A leucine on a helix of the ribonuclease VapC offers a hydrophobic foothold in a site otherwise rich in charged side chains. The binder modelled against this target is a nanobody.

Target sequence: MIYLLDTSGLVRLLRDPKLQSAWHDAIDAGAIASCYVQRTEFLYNARNRREYDEIAEMFSDLYPDAAVPKNAGRWVSAVQHRMAQAGEHRRASAVHLVIAATAAHHGLTVLHDDADYSTVARHASDLNEHNIHDVV

Starting nanobody: EVQLVESGGGLVQPGRSLTLSCAASGFTSNINFMGWYRQAPGKQRELVAAIVLIYEVYADSVKGRFTISRDNAKNSIYLQMNSLRPEDTALYYCARLPYGSFGQPAGYWGQGTQVTVSS

Co-folded model of the target and the binder:
């Protein structure tokens, strides 16, 4: 695993055939992980049981689990505090910070289309982030 | 047994319209991940349009001219093709798109319906 998926990145993969083609090998190799907080956030939008089950199967088949660390709250609090000292704490949601903490813990790079992750990374030297449009 | 049945193809003049239909049968179908592909002679199969959950996706060559839609009650998807051009001539296939995998649709394909646009 190399990357940890944010919902903003997933939406791009679902909507942009050229972008999905560029990330195809990484998806097939299982290099893009997901954590339960991001999956729960996305699954909230399912309109019925059939859609819910198909989305859950997508995560199971394509985006291997990365466990949210037991100590994520400590990392989140420390980073949010540093962001507040710079007047920037409102730039990242609770979900952003938990995803970032999970990525930092596992040495994964957050894969996103949300500039707020670059804001978080300015306050967390152990966090790497990558805009999904910058294909590798 | 799973079946996808395309219909609505034909011979039309440039600038005219056609509507393609794809009915899914033989299983509880999820039409949240389905699309239309086309293959011209000597060319590779290419994506035309797809439904991915609440999103509609189009190839650049058909944006503004084609519209994909669905009818969940009939377990069907449709492709409205307006302002048809000779380069739209192809065999059009309905396919299931596992999890929005546009480049390699796995699972089930229909038999295809021919669209020919010529004078």
């Amino acid at each position: 695993m190399i990357y940890l998926l944010d919902t903003s990145g997933l939406v791009r993969l679902l909507r942009d055939p050229k972008l999905q083609s560029a990330w195809h090998d990484a998806i097939d190799a299982g290099a893009i992980a997901s954590c339960y907080v991001q999956r729960t956030e996305f699954l909230y939008n399912a309109r019925n049981r059939r859609e819910y089950d198909e989305i859950a199967e997508m995560f199971s088949d394509l985006y291997p689990d990365a466990a949210v660390p037991k100590n994520a709250g400590r990392w989140v609090s420390a980073v949010q505090h540093r962001m507040a000292q710079a007047g920037e704490h409102r730039r990242a949601s609770a979900v952003h910070l938990v995803i970032a903490a999970t990525a930092a813990h596992h040495g994964l790079t957050v894969l996103h289309d949300d500039a707020d992750y670059s804001t978080v990374a300015r306050h967390a030297s152990d966090l790497n982030e990558h805009n999904i449009h910058d294909v590798v | 047994e799973v079946q996808l049945v395309e219909s609505g193809g034909g011979l039309v003049q440039p600038g005219r319209s056609l509507t393609l239909s794809c009915a899914a049968s033989g299983f509880t179908s999820n039409i949240n991940f389905m699309g239309w592909y086309r293959q011209a002679p000597g060319k590779q199969r290419e994506l035309v349009a797809a439904i991915v959950l609440i999103y509609e996706v189009y190839a650049d060559s058909v944006k503004g001219r084609f519209t994909i839609s669905r009818d969940n009650a009939k377990n069907s998807i449709y492709l409205q093709m307006n302002s048809l051009r000779p380069e739209d001539t192809a065999l059009y296939y309905c396919a299931r798109l596992p999890y929005g995998s546009f480049g390699q649709p796995a699972g089930y394909w229909g038999q295809g319906t021919q669209v020919t646009v010529s004078s």

All structures and effects on binding here are computed predictions, not measurements. Numbering runs sequentially along each chain, with no antibody scheme, and every swap is in the binder.

At the start, CDR2 covers that leucine, target L14, and its neighbours V11 and R15. CDR1 lies by target R50 and E54, while CDR3 reaches from target Q20 to D61.

The first design swaps I to S at position 31 in CDR1, where isoleucine only grazes target R50. Judged against the starting nanobody, it confers improved predicted binding and becomes the current lead. S31 rests against target E57, with a backbone hydrogen bond to it and another hydrogen bond to D61. A small polar residue probably suits this acidic stretch better.

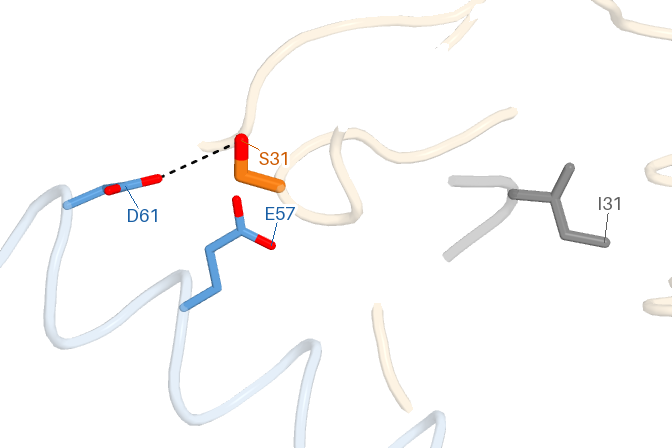
I to S at position 31, with the old binder overlaid on the new pose, the old side chain gray, the new orange, and target E57 and D61 blue. Throughout, dashed lines are the polar contacts of just the one model drawn; the description keeps to bonds found in a majority of the models.

The next design swaps S to P at position 29 and Y to K at position 55. S29 hydrogen-bonds to target E57, and Y55 in CDR2 covers target V11, L14, R15 and F42. The pair is predicted to hurt binding badly and is dropped. No reliable pose emerges. Lysine may be unwelcome on a hydrophobic patch beside an arginine, though proline could also distort CDR1.

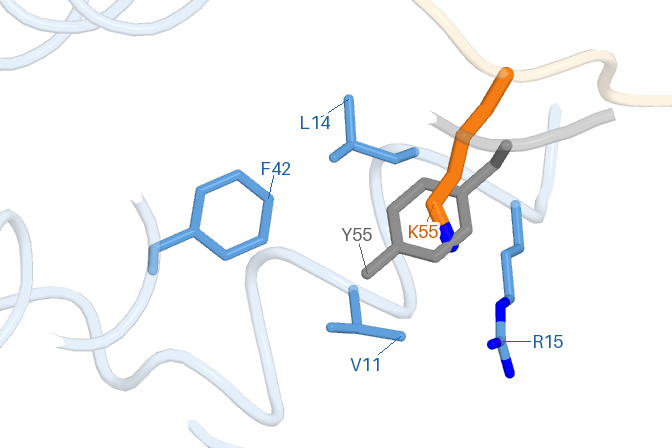
Y to K at position 55, with target V11, L14, R15 and F42.

In CDR3, G to Y at position 103 replaces a glycine that just brushes target Q20 and S21. The computed call is neutral, so the current lead stands. The tyrosine meets target S21 and hydrogen-bonds to the backbone of P17, contacts that apparently add little.

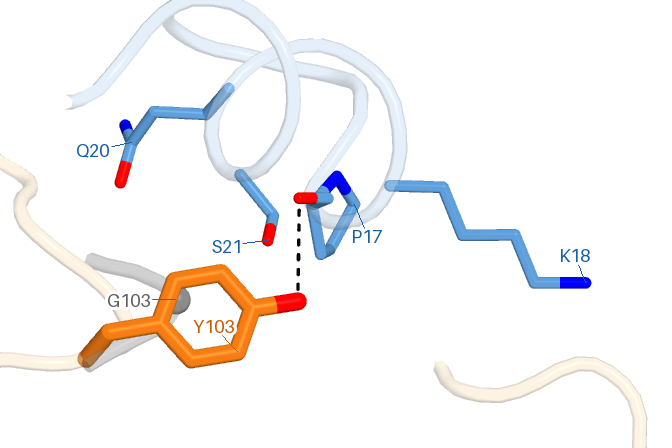
G to Y at position 103, overlaid on the new pose, with target P17, K18, Q20 and S21.

Another design pairs Y to R at position 55 with F to Y at position 102. Y55 covers the target L14 patch, while F102 lies against target P17 and Q20, with a backbone hydrogen bond to Q20. Against the current lead, this is predicted to leave a far poorer binder, and neither swap is kept. The complex cannot be modelled with confidence. Positive charge near target R15 is again a suspect, but the added hydroxyl at 102 may contribute.

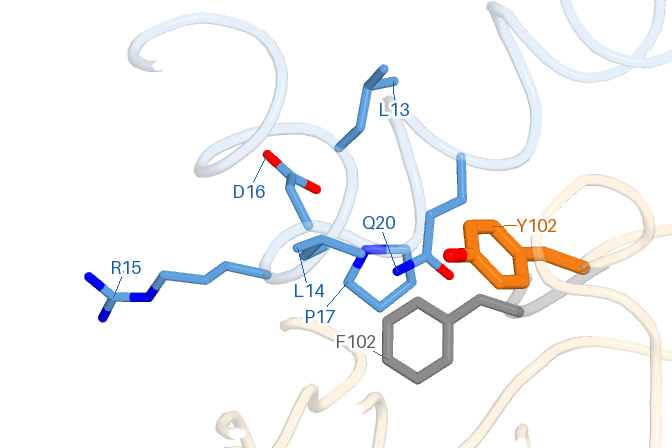
F to Y at position 102, with target L13 through P17 and Q20.

Within CDR2, I to M at position 54 comes with Y to F at position 55. I54 only skims target N45, R47, E51 and I55, and Y55 sits on the L14 patch. In predicted binding, this design is improved, and it becomes the current lead. M54 reaches target F42 and N45, F55 keeps target V11, L14 and R15, and binder N32 gains contact with target E54. Flexible methionine and a plain ring may share this largely apolar surface better, though neither can be credited alone.

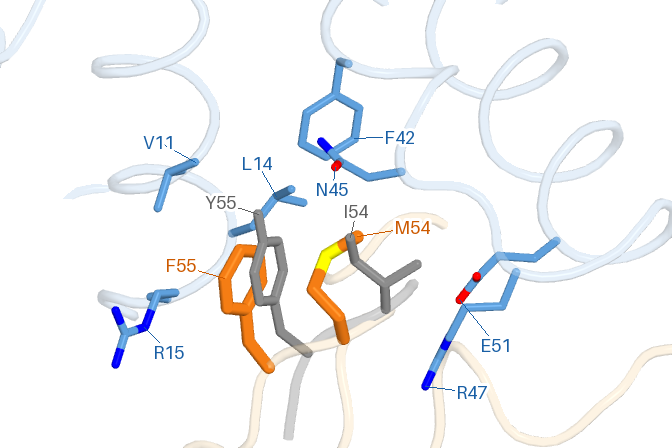
I to M at position 54 and Y to F at position 55, with target V11, L14, R15, F42 and N45.

Next come N to D at position 32 and F to W at position 55. N32 touches target E51 and hydrogen-bonds to E54, while F55 covers target V11, L14 and R15. The design shows a loss in predicted affinity and is set aside. W55 adds target F42, but binder M54 loses it, and D32 has no stable contact. The target's glutamates plausibly repel aspartate, and the larger ring may crowd its neighbour.

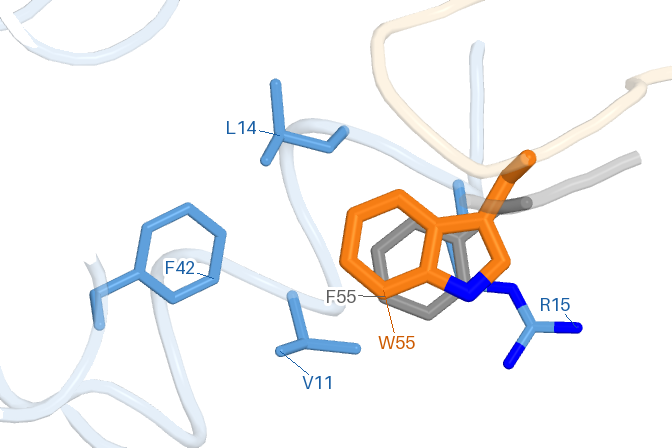
F to W at position 55, with target V11, L14, R15 and F42.

L to I at position 53 is combined with M to I at position 54. L53 rests on target F42 and I55, and M54 on target F42 and N45. Judged against the current lead, the pair confers diminished predicted binding and is not kept. I53 meets target E54, I55 and M58, and binder I54 meets E51. New polar contacts form elsewhere, but both swapped residues lose target F42 and binder N32 loses E54. Beta-branched side chains may fit this loop less well.

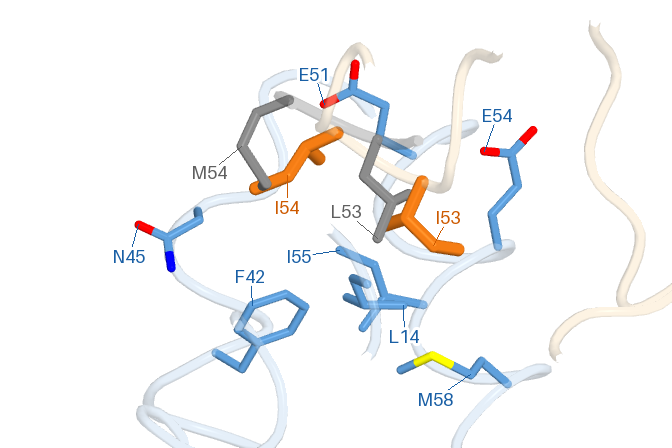
L to I at position 53 and M to I at position 54, with target F42, N45, E51, E54, I55 and M58.

A CDR3 design joins Y to D at position 99 with G to Y at position 103. Y99 hydrogen-bonds to target E57 and D61 and touches M58 and L62, while G103 has no lasting contact. The pair is predicted to help binding and becomes the current lead. Y103 now lies against target H24 and hydrogen-bonds to it, and binder N30 gains target R50. D99 stays on target M58, D61 and L62, and its like charge beside D61 does not explain a gain. Since Y103 alone is neutral in an earlier lead, any benefit from it probably depends on context.

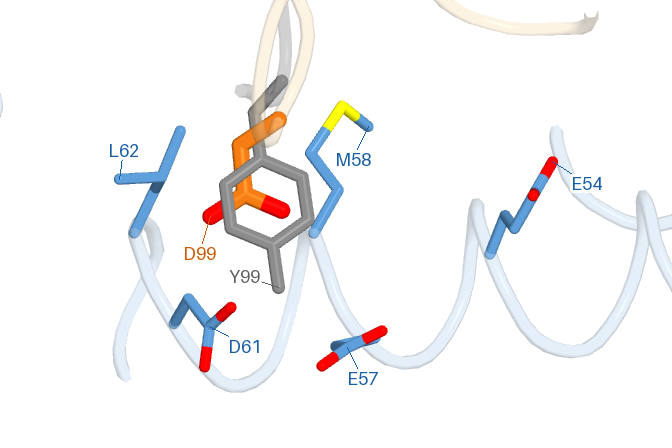
Y to D at position 99, with target E54, E57, M58, D61 and L62.

L to Y at position 53 replaces a leucine that touches target F42 and I55 and makes a backbone hydrogen bond to R47. The computed call is strongly unfavorable, so leucine stays. Tyrosine keeps that bond and spreads over target L14, E51, E54, I55 and M58, but loses F42. The ring is probably too bulky to sit where leucine does.

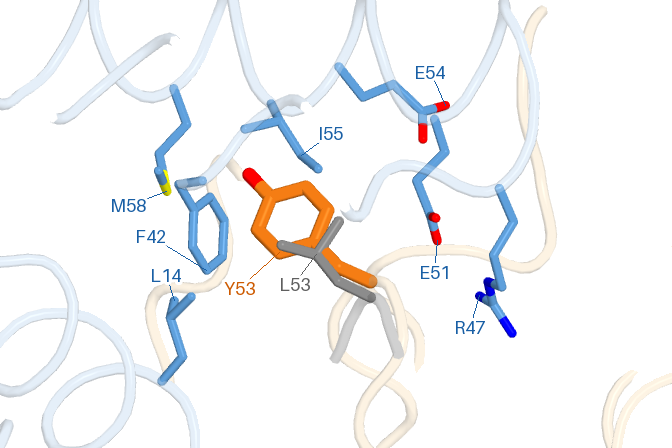
L to Y at position 53, with target L14, F42, R47, E51, E54, I55 and M58.

V to T at position 52 is tried with S to D at position 101. V52 sits on target L14, and S101 lightly touches target Q20. Against the current lead, the expected result is a much poorer binder, and both swaps are dropped. With no dependable pose, the cause is uncertain, though a hydroxyl against target L14 could be costly to bury.

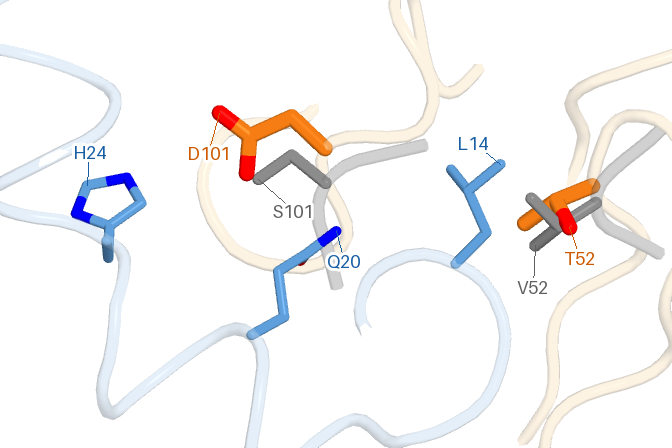
V to T at position 52 and S to D at position 101, with target L14, Q20 and H24.

Another design swaps S to P at position 101 and F to W at position 102. S101 grazes target Q20, while F102 contacts target L14, P17 and Q20. In modelled binding, it is severely impaired and goes no further. P101 makes no stable contact, and W102 gains target M58 but gives up P17 and the backbone bond to Q20. Binder L53 also loses target F42 and R47, suggesting that a stiffer or bulkier CDR3 disturbs CDR2.

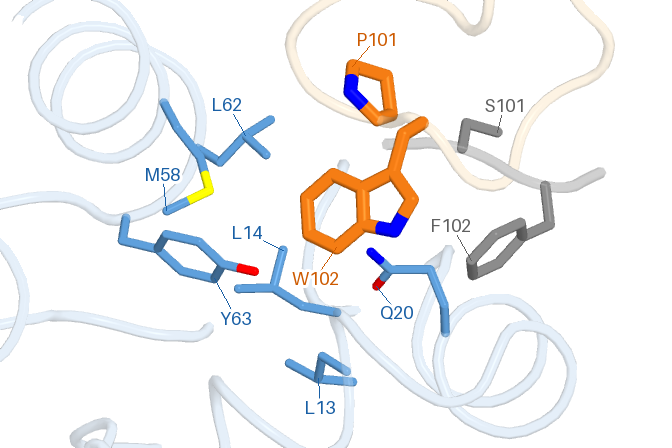
S to P at position 101 and F to W at position 102, overlaid on the new pose, with target L13, L14, Q20, M58, L62 and Y63.

Back in CDR1, N to H at position 30 changes a residue that leans on target R50. This design registers a loss in predicted affinity, so asparagine stays. H30 makes a backbone hydrogen bond to target E54 but leaves R50, perhaps because the ring fits less easily beside the arginine.

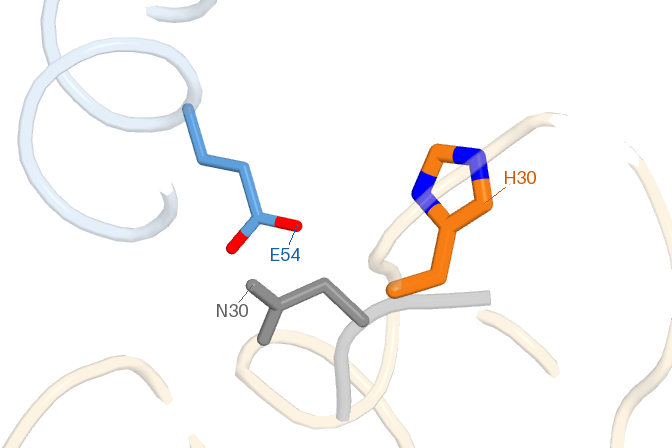
N to H at position 30, overlaid on the new pose, with target E54.

L to I at position 53 returns alongside F to E at position 55. L53 contacts target F42, R47 and I55, and F55 covers the L14 patch. Judged against the current lead, the pair confers greatly diminished predicted binding and is discarded. No trustworthy pose results. Burying glutamate on hydrophobic surface is a likely cost, even near target R15, and isoleucine may add to it.

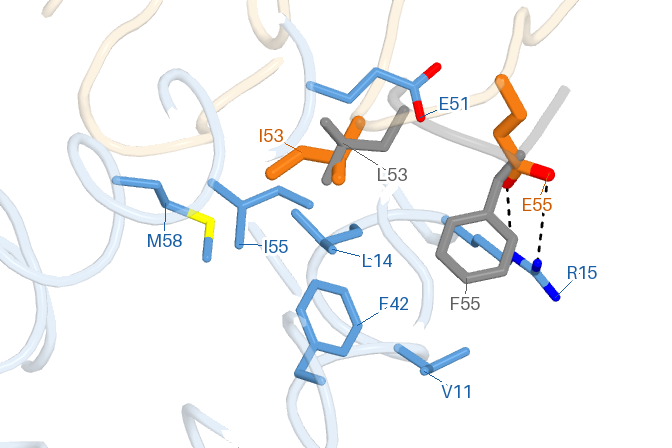
L to I at position 53 and F to E at position 55, with target V11, L14, R15, F42 and I55.

M to L at position 54 is paired with S to D at position 101. M54 lies on target F42 and N45, and S101 brushes target Q20. The swaps are predicted to hurt binding, and the current lead holds. D101 hydrogen-bonds to target H24, but L54 only skims target R47 and E51. Losing methionine's reach may outweigh the new bond.

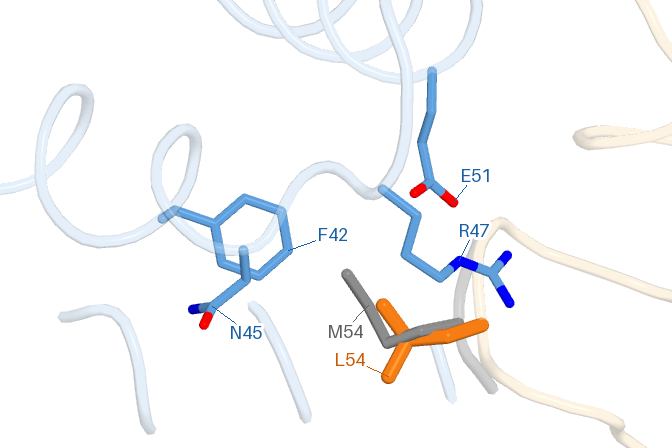
M to L at position 54, with target F42, N45, R47 and E51.

N to S at position 30 comes with F to L at position 102. N30 touches target R50, and F102 touches target L14, P17 and Q20. The computed call is unfavorable, and neither is carried forward. S30 keeps target R50 and adds a hydrogen bond to E54. L102 keeps target P17 and the backbone bond to Q20 but loses L14, which seems the likelier cost.

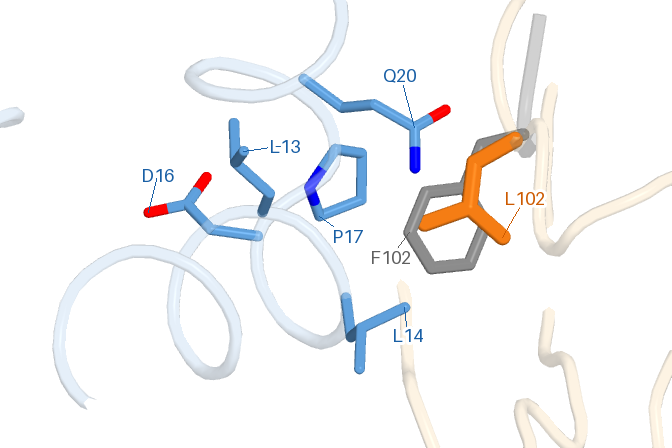
F to L at position 102, with target L13, L14, D16, P17 and Q20.

L to M at position 53 is combined with D to R at position 99. L53 contacts target F42, R47 and I55, while D99 sits against target M58, D61 and L62. Against the current lead, this is predicted to leave a far poorer binder, and it is dropped. R99 forms a salt bridge with target D61, yet M53 trades target F42 and R47 for L14 and M58. Binder F102 loses its bond to target Q20, and Y103 its packing against H24. One charge pair apparently cannot offset disruption in both loops.

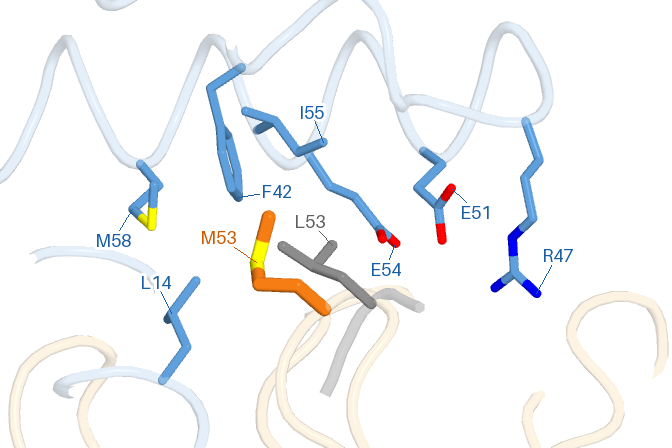
L to M at position 53, with target L14, F42, R47, I55 and M58.

The best design overall carries S31, M54, F55, D99 and Y103. Its interface is confidently modelled, and it is predicted to bind far better than the start.

Final nanobody: EVQLVESGGGLVQPGRSLTLSCAASGFTSNSNFMGWYRQAPGKQRELVAAIVLMFEVYADSVKGRFTISRDNAKNSIYLQMNSLRPEDTALYYCARLPDGSFYQPAGYWGQGTQVTVSS

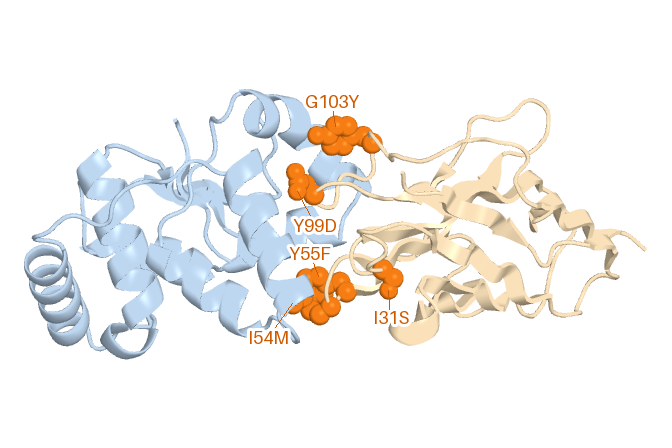
The final complex, with the target pale blue, the binder pale orange, and side chains that differ from the start as orange spheres.

The predictions favor a closely fitted hydrophobic CDR2: V52 on target L14, L53 on target F42 and I55, M54 on target F42 and N45, and F55 across target V11, L14 and R15. In CDR3, they favor F102 spanning target L14 and P17, backbone hydrogen bonds to target Q20, and D99 together with Y103, which reaches target H24. Along the target's acidic helix, they favor small, neutral polar residues at binder positions 30 to 32, although the early hydrogen bonds of S31 do not persist in the final model.

They disfavor designs with a charge at binder position 55, a replacement for L53 or F102, or a branched residue in place of M54. Most of that evidence comes from paired swaps, so individual blame is tentative. Extra hydrogen bonds and salt bridges do not rescue predicted binding in designs that give up packing against target L14 or F42.